Interviewer: The target is a winged helix-turn-helix transcriptional regulator from Eubacteriales, possibly just one domain.

Target sequence: MDAARATVKKAGENVFLSQMEYRLLLMFMRNQGKVFTREEILSIVWEDSSQFLHRNTLTVYIKRLRQKLEDNPNEPEILKTIRETGYYIDR

Starting nanobody, numbered sequentially: QVQLQESGGGLVQAGGSLRLSCAASGSISSRYSLTWYRQAPGKQREWVATMHRSGSEYYASSVEGRFTLSRDNAKNTVYLQMNSLKPEDTAVYYCNLFQNGQQYWGQGTQVTVSS

Predicted complex (target, then binder):
């Protein structure tokens, strides 16, 4: 399965996303500013997948997406966490 | 108050190019995000590309490699260069500007790509 679905330009370089990373980004970009709970994300993105996995799997994909989107993944400016609530793209 | 004016739409043959402009006037922040959306007849509005206030650019998979964002800060204008156009790119294109907790919409510009 082809992993490259979308491009992000970061410091002038193209960064390609896996299928699942792109599905996450697309969900957030269609609804910029909306805080998605972890349960909502799992339902929207993973519902039809044999990869309906432990909630820690979402944390791994968020980390991977941040590594591709953020200048400093440890201090995100784009894909943010609301502690104990969920995630959003900060507009 | 911010006002947006899209321009640059038109009729073009498949394989052709167009450059859309979104000119902003009024009280423009030094940090804003600008997003292009499009809506084809009978379809929901879809996300096309975002120039995020962080400086990063994002593109939907359907336009990746063909469309390019750029801006001219002196004119408060963001451009969408659309190359290798396809009939499925036919839509009304809208720009959306977000700053200081508020969003603003342009009126839209029609792009028609004939086969």
């Amino acid at each position: 399965m082809d992993a490259a679905r979308a491009t992000v330009k970061k410091a002038g370089e193209n960064v390609f996303l896996s299928q699942m990373e792109y599905r996450l980004l697309l969900m957030f970009m269609r609804n910029q500013g909306k805080v998605f709970t972890r349960e909502e994300i799992l339902s929207i993105v993973w519902e039809d997948s044999s990869q309906f996995l432990h909630r820690n799997t979402l944390t791994v994909y968020i980390k991977r997406l941040r590594q591709k989107l953020e200048d400093n993944p440890n201090e995100p400016e784009i894909l943010k966490t609301i502690r104990e609530t969920g995630y959003y793209i900060d507009r | 108050q911010v006002q947006l004016q899209e321009s640059g739409g038109g009729l073009v043959q498949a394989g052709g190019s167009l450059r859309l402009s979104c000119a902003a006037s009024g009280s423009i922040s030094s940090r804003y995000s600008l997003t292009w959306y499009r809506q084809a007849p009978g379809k929901q509005r879809e996300w096309v590309a975002t120039m995020h206030r962080s400086g990063s650019e994002y593109y939907a998979s359907s336009v990746e490699g063909r469309f390019t964002l750029s801006r001219d800060n002196a004119k408060n204008t963001v451009y969408l260069q659309m190359n290798s156009l396809k009939p499925e790119d036919t839509a009304v294109y809208y720009c959306n500007l977000f700053q200081n907790g508020q969003q603003y919409w342009g009126q839209g510009t029609q792009v028609t790509v004939s086969s």

Designer: Every structure and outcome here is predicted by computation, and nothing is measured.

Interviewer: The first candidate changes E to R at position 57 and Y to R at position 59. What do those residues touch?

Designer: These CDR2 residues form backbone hydrogen bonds with target K9 and T7, respectively, and E57 also rests against K9. The pair is expected to hurt. No reliable pose emerges, perhaps because of added positive charge near K9.

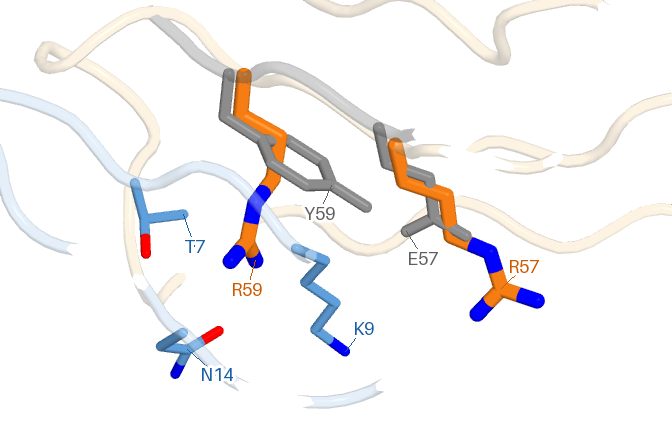
E to R at position 57 and Y to R at 59, overlaid on the parent's pose near T7 and K9, with old side chains gray, new ones orange and target residues blue. Dashes in these pictures mark polar contacts in a single prediction; the text counts only contacts that most of the models share.

Interviewer: What about R to Y at position 53 with S to T at 54?

Designer: R53 forms a salt bridge with target D90 and hydrogen-bonds to the D90 and R91 backbones, while S54 touches target I78. Predicted binding is reduced. The placement becomes uncertain, plausibly because tyrosine cannot supply that bridge.

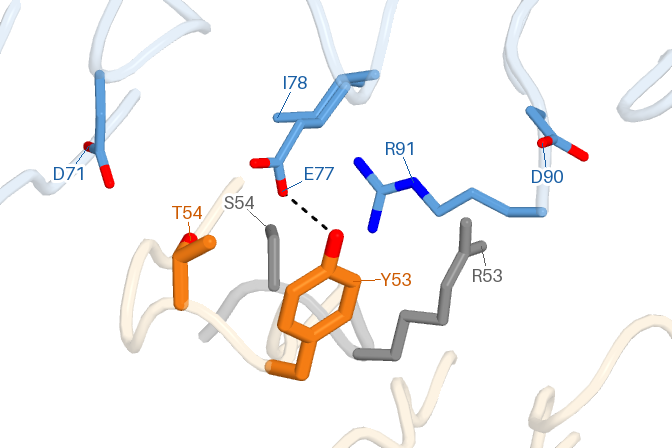
The substitutions at 53 and 54 near target E77, I78, D90 and R91.

Interviewer: And R to L at position 31, Y to N at 58 and F to Y at 98?

Designer: R31 grazes target E77, Y58 covers target V8, M29, L69 and I78, and F98 lies against target R91. This is predicted to destabilize the complex. There is no dependable pose, though small, polar asparagine seems ill suited to that hydrophobic patch.

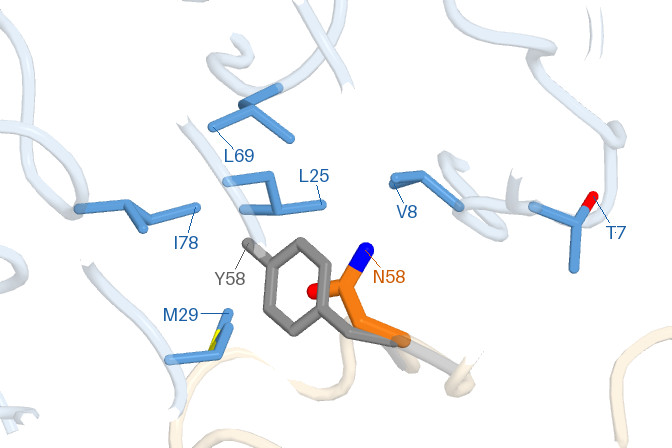
Y to N at position 58, overlaid on the parent's pose near target V8, M29, L69 and I78.

Interviewer: Suppose we only change F to E at position 98?

Designer: Replacing the ring beside target R91 is expected to hurt. The model cannot settle on a pose, suggesting that an opposite charge here does not replace the ring's broad contact.

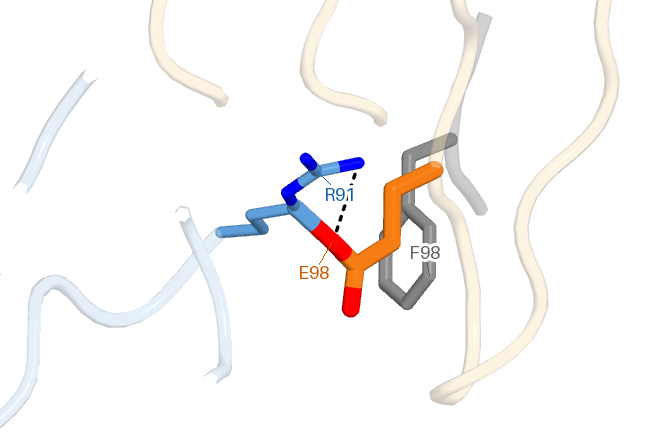
F to E at position 98 beside target R91.

Interviewer: How about I to V at position 28, H to Y at 52 and Y to F at 58?

Designer: I28 has no lasting contact, H52 hydrogen-bonds to the target's D90 backbone, and Y58 covers the hydrophobic patch. Predicted binding is essentially unchanged, so the parent stays. Y52 keeps the bond and touches target I78, while F58 preserves its contacts, suggesting the hydroxyl at 58 is dispensable.

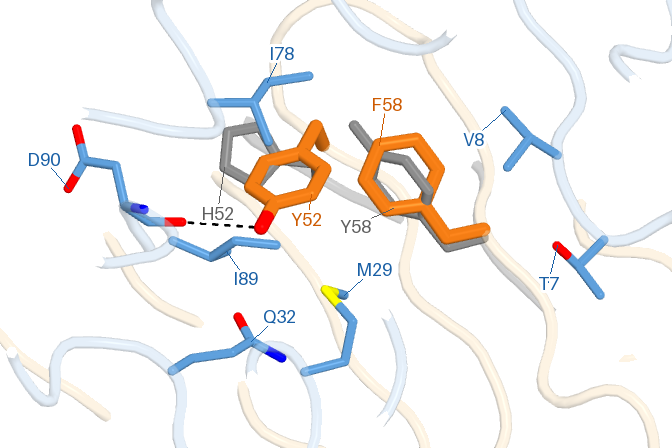
The substitutions at 52 and 58 near target V8, M29, I78 and D90.

Interviewer: And H to D at position 52 alone?

Designer: H52 supplies that bond to the D90 backbone. With aspartate, predicted binding is reduced. The pose is unresolved, but repulsion from target D90 is a reasonable guess.

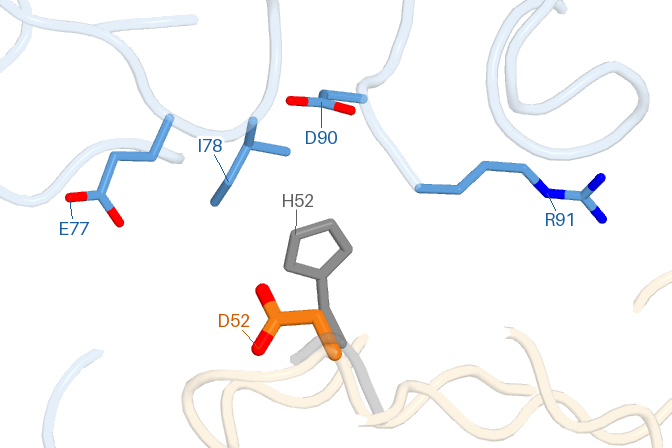
H to D at position 52, overlaid on the parent's pose near target I78 and D90.

Interviewer: What happens with S to L at positions 33 and 56?

Designer: S33 brushes target R91, and S56 skims target K9, L69 and I78. The leucines are expected to hurt. No trustworthy pose results, so either site may lack room.

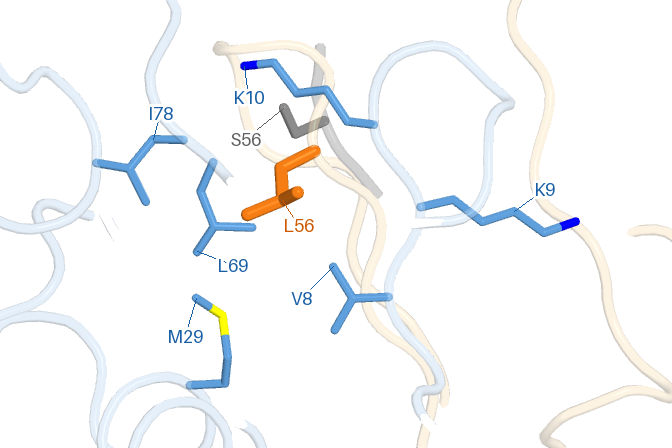
S to L at position 56 near target K9, L69 and I78.

Interviewer: Next is Y to L at position 58, Y to K at 59 and F to Y at 98.

Designer: The old residues meet the target's hydrophobic patch, T7 backbone and R91, respectively. This candidate is predicted to stabilize the complex greatly and becomes the parent. L58 touches target L25, while K59 and Y98 keep their predecessors' contacts. Binder Y37 replaces T50 in bonding to target Q32, and T50 meets target M29. A nonaromatic hydrophobic residue may fit 58 better, but no substitution is isolated.

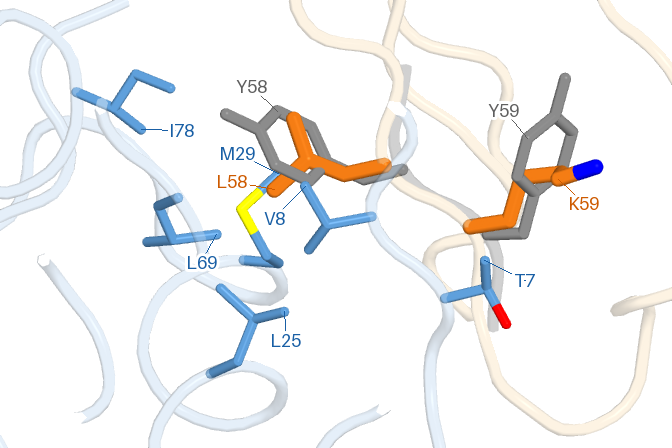
The substitutions at 58 and 59 near target T7, L25 and M29.

Interviewer: Then R to I at position 53, S to F at 54 and E to R at 57?

Designer: R53 pairs with target D90, S54 touches target E77, and E57 lies along target K9. Predicted binding is sharply reduced. No credible pose remains, and a lost salt bridge, crowding or charge repulsion could each contribute.

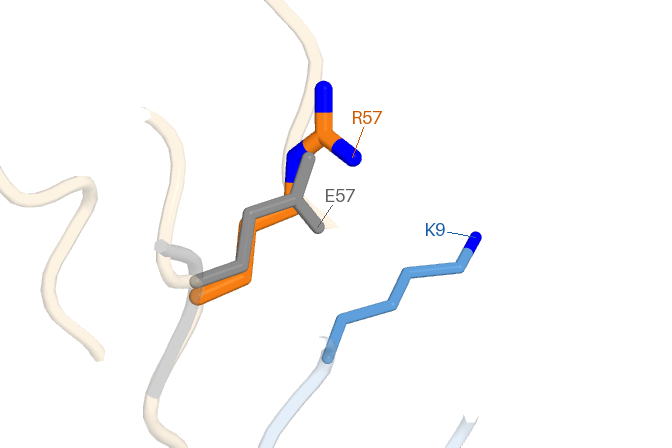
E to R at position 57 beside target K9.

Interviewer: What about K to Y at position 59, the starting residue?

Designer: K59 has a backbone bond to target T7. Restoring tyrosine is expected to help, and it is carried forward. The bond persists and the ring rests on T7, which may outweigh the loss of hydrogen bonds from binder Y37 to target Q32 and binder Q103 to target R91.

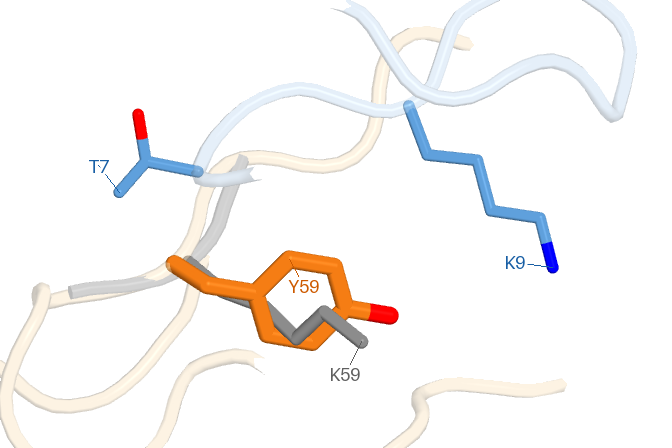
K to Y at position 59 beside target T7 and K9.

Interviewer: And S to W at position 33?

Designer: S33 has only a glancing contact with target R91. Tryptophan is predicted to destabilize the complex severely. The binder has no convincing placement, probably because the rings are too bulky here.

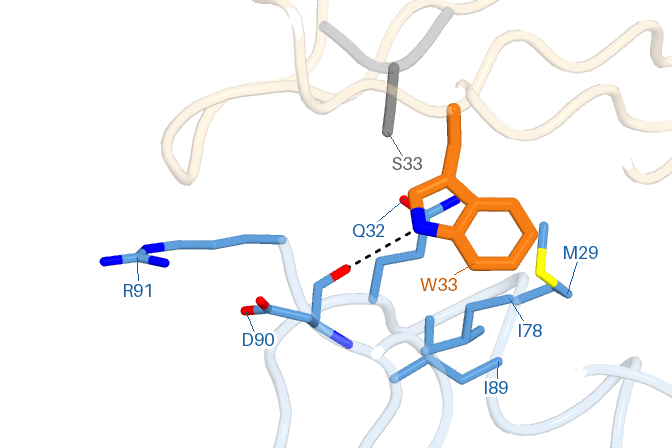
S to W at position 33 near target Q32, D90 and R91.

Interviewer: What of E to Y at position 57 with Y to Q at 98?

Designer: E57 lies along target K9, and Y98 against target R91. Predicted binding is reduced. Y57 keeps the backbone bond but loses the packing, and Q98 only grazes R91 and its surroundings. Binder H52 and S56 lose their bonds to the target's D90 and L69 backbones. Looser contact at both sites may be responsible, despite new hydrogen bonds elsewhere.

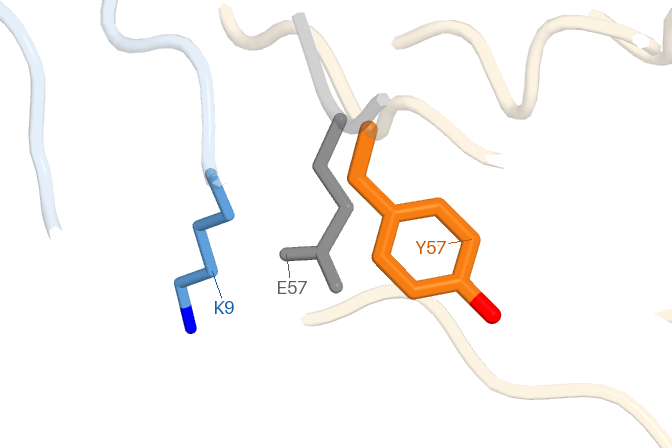
E to Y at position 57 beside target K9.

Interviewer: And T to S at position 50 with Y to L at 98?

Designer: T50 touches target M29, and Y98 covers target R91. These substitutions are expected to hurt badly. S50 scarcely reaches M29, L98 shifts to target D90, and binder H52 and R53 lose their bonds to the D90 and R91 backbones. The missing methyl and ring may both matter, and hydrogen bonds gained elsewhere evidently do not compensate.

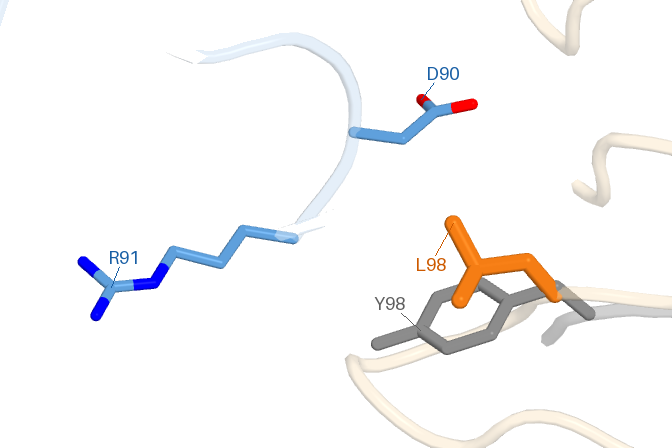
Y to L at position 98 near target D90 and R91.

Interviewer: How does L to M at position 58 fare?

Designer: In the current parent, L58 touches target V8 and M29. Predicted binding is improved, so methionine is kept. M58 reaches target L25, M29 and L69, and binder N96 gains a hydrogen bond to target R91. The flexible, unbranched chain probably follows the hydrophobic surface more closely.

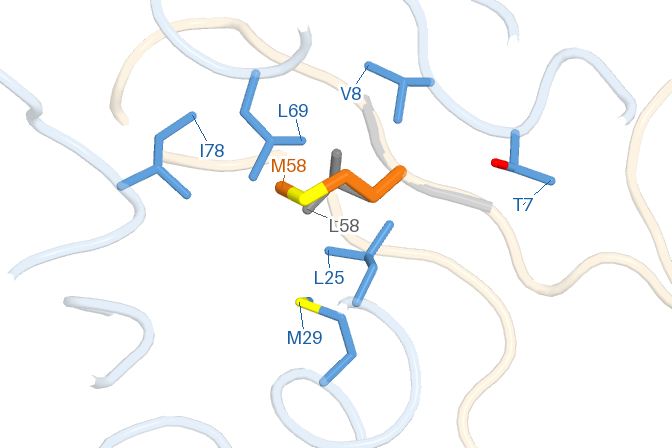
L to M at position 58 among target V8, L25, M29 and L69.

Interviewer: What about S to T at position 56 and Q to E at 103?

Designer: S56 hydrogen-bonds to the target's L69 backbone, and Q103 in CDR3 brushes target R91. The pair is predicted to stabilize the complex, and both join the parent. T56 keeps the bond and adds contact with target I78, while E103 forms a salt bridge with R91. Either could account for the gain.

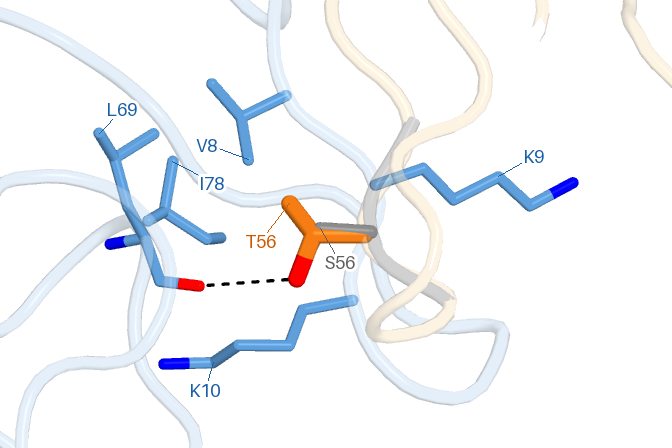
S to T at position 56 near target L69 and I78.

Interviewer: And S to V at position 33, S to A at 54 and Y to F at 59?

Designer: S33 skims target R91, S54 touches target E77 and I78, and Y59 lies along target T7. Predicted binding is about the same, and the parent stands. V33 now leans on R91, while A54 and F59 keep the old contacts, suggesting these hydroxyls contribute little.

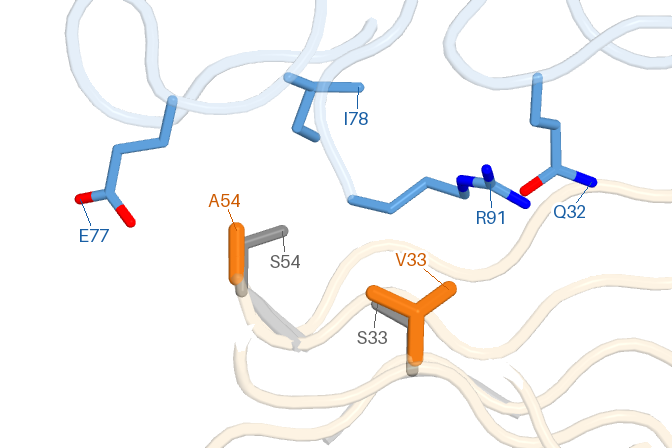
The substitutions at 33 and 54 near target E77, I78 and R91.

Interviewer: Which design comes out best overall?

Designer: It is the one carrying T56, M58, Y98 and E103, with Y59 restored. Its modelled interface is confident, and predicted binding is greatly improved over the start.

Final sequence: QVQLQESGGGLVQAGGSLRLSCAASGSISSRYSLTWYRQAPGKQREWVATMHRSGTEMYASSVEGRFTLSRDNAKNTVYLQMNSLKPEDTAVYYCNLYQNGQEYWGQGTQVTVSS

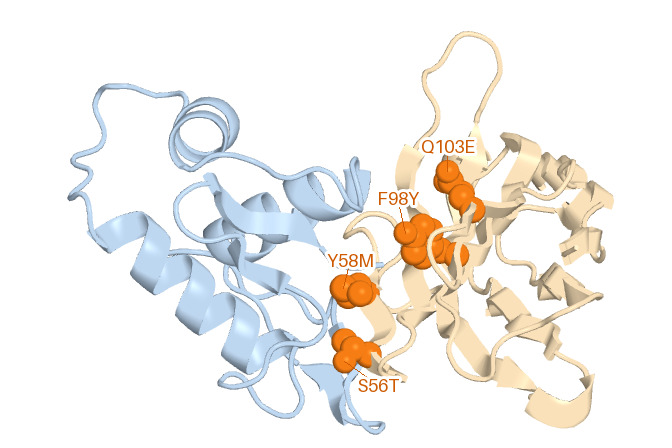
The final complex, with the target pale blue, the binder pale orange and side chains that differ from the start as orange spheres.

Interviewer: So what does this target want from a binder?

Designer: The predictions favor hydrophobic cover for target L25, L26, M29 and L69, supplied by binder W47, T50 and a flexible M58. Binder 57 and 59 pair backbone to backbone with target K9 and T7, preferably with glutamate at 57 and an aromatic ring at 59. A small hydroxyl-bearing residue at 56 bonds to the target's L69 backbone, and framework S61 meets target Y22.

At the target's tail, they favor binder R53 opposite D90, histidine or tyrosine at 52, and an aromatic at 98 with glutamate at 103 around R91. They argue against bulk at 33 and acids at 52 or 98. Judging only from combined substitutions, they also discourage losing R53, large residues at 54 or 56, arginine at 57 and a small polar residue at 58.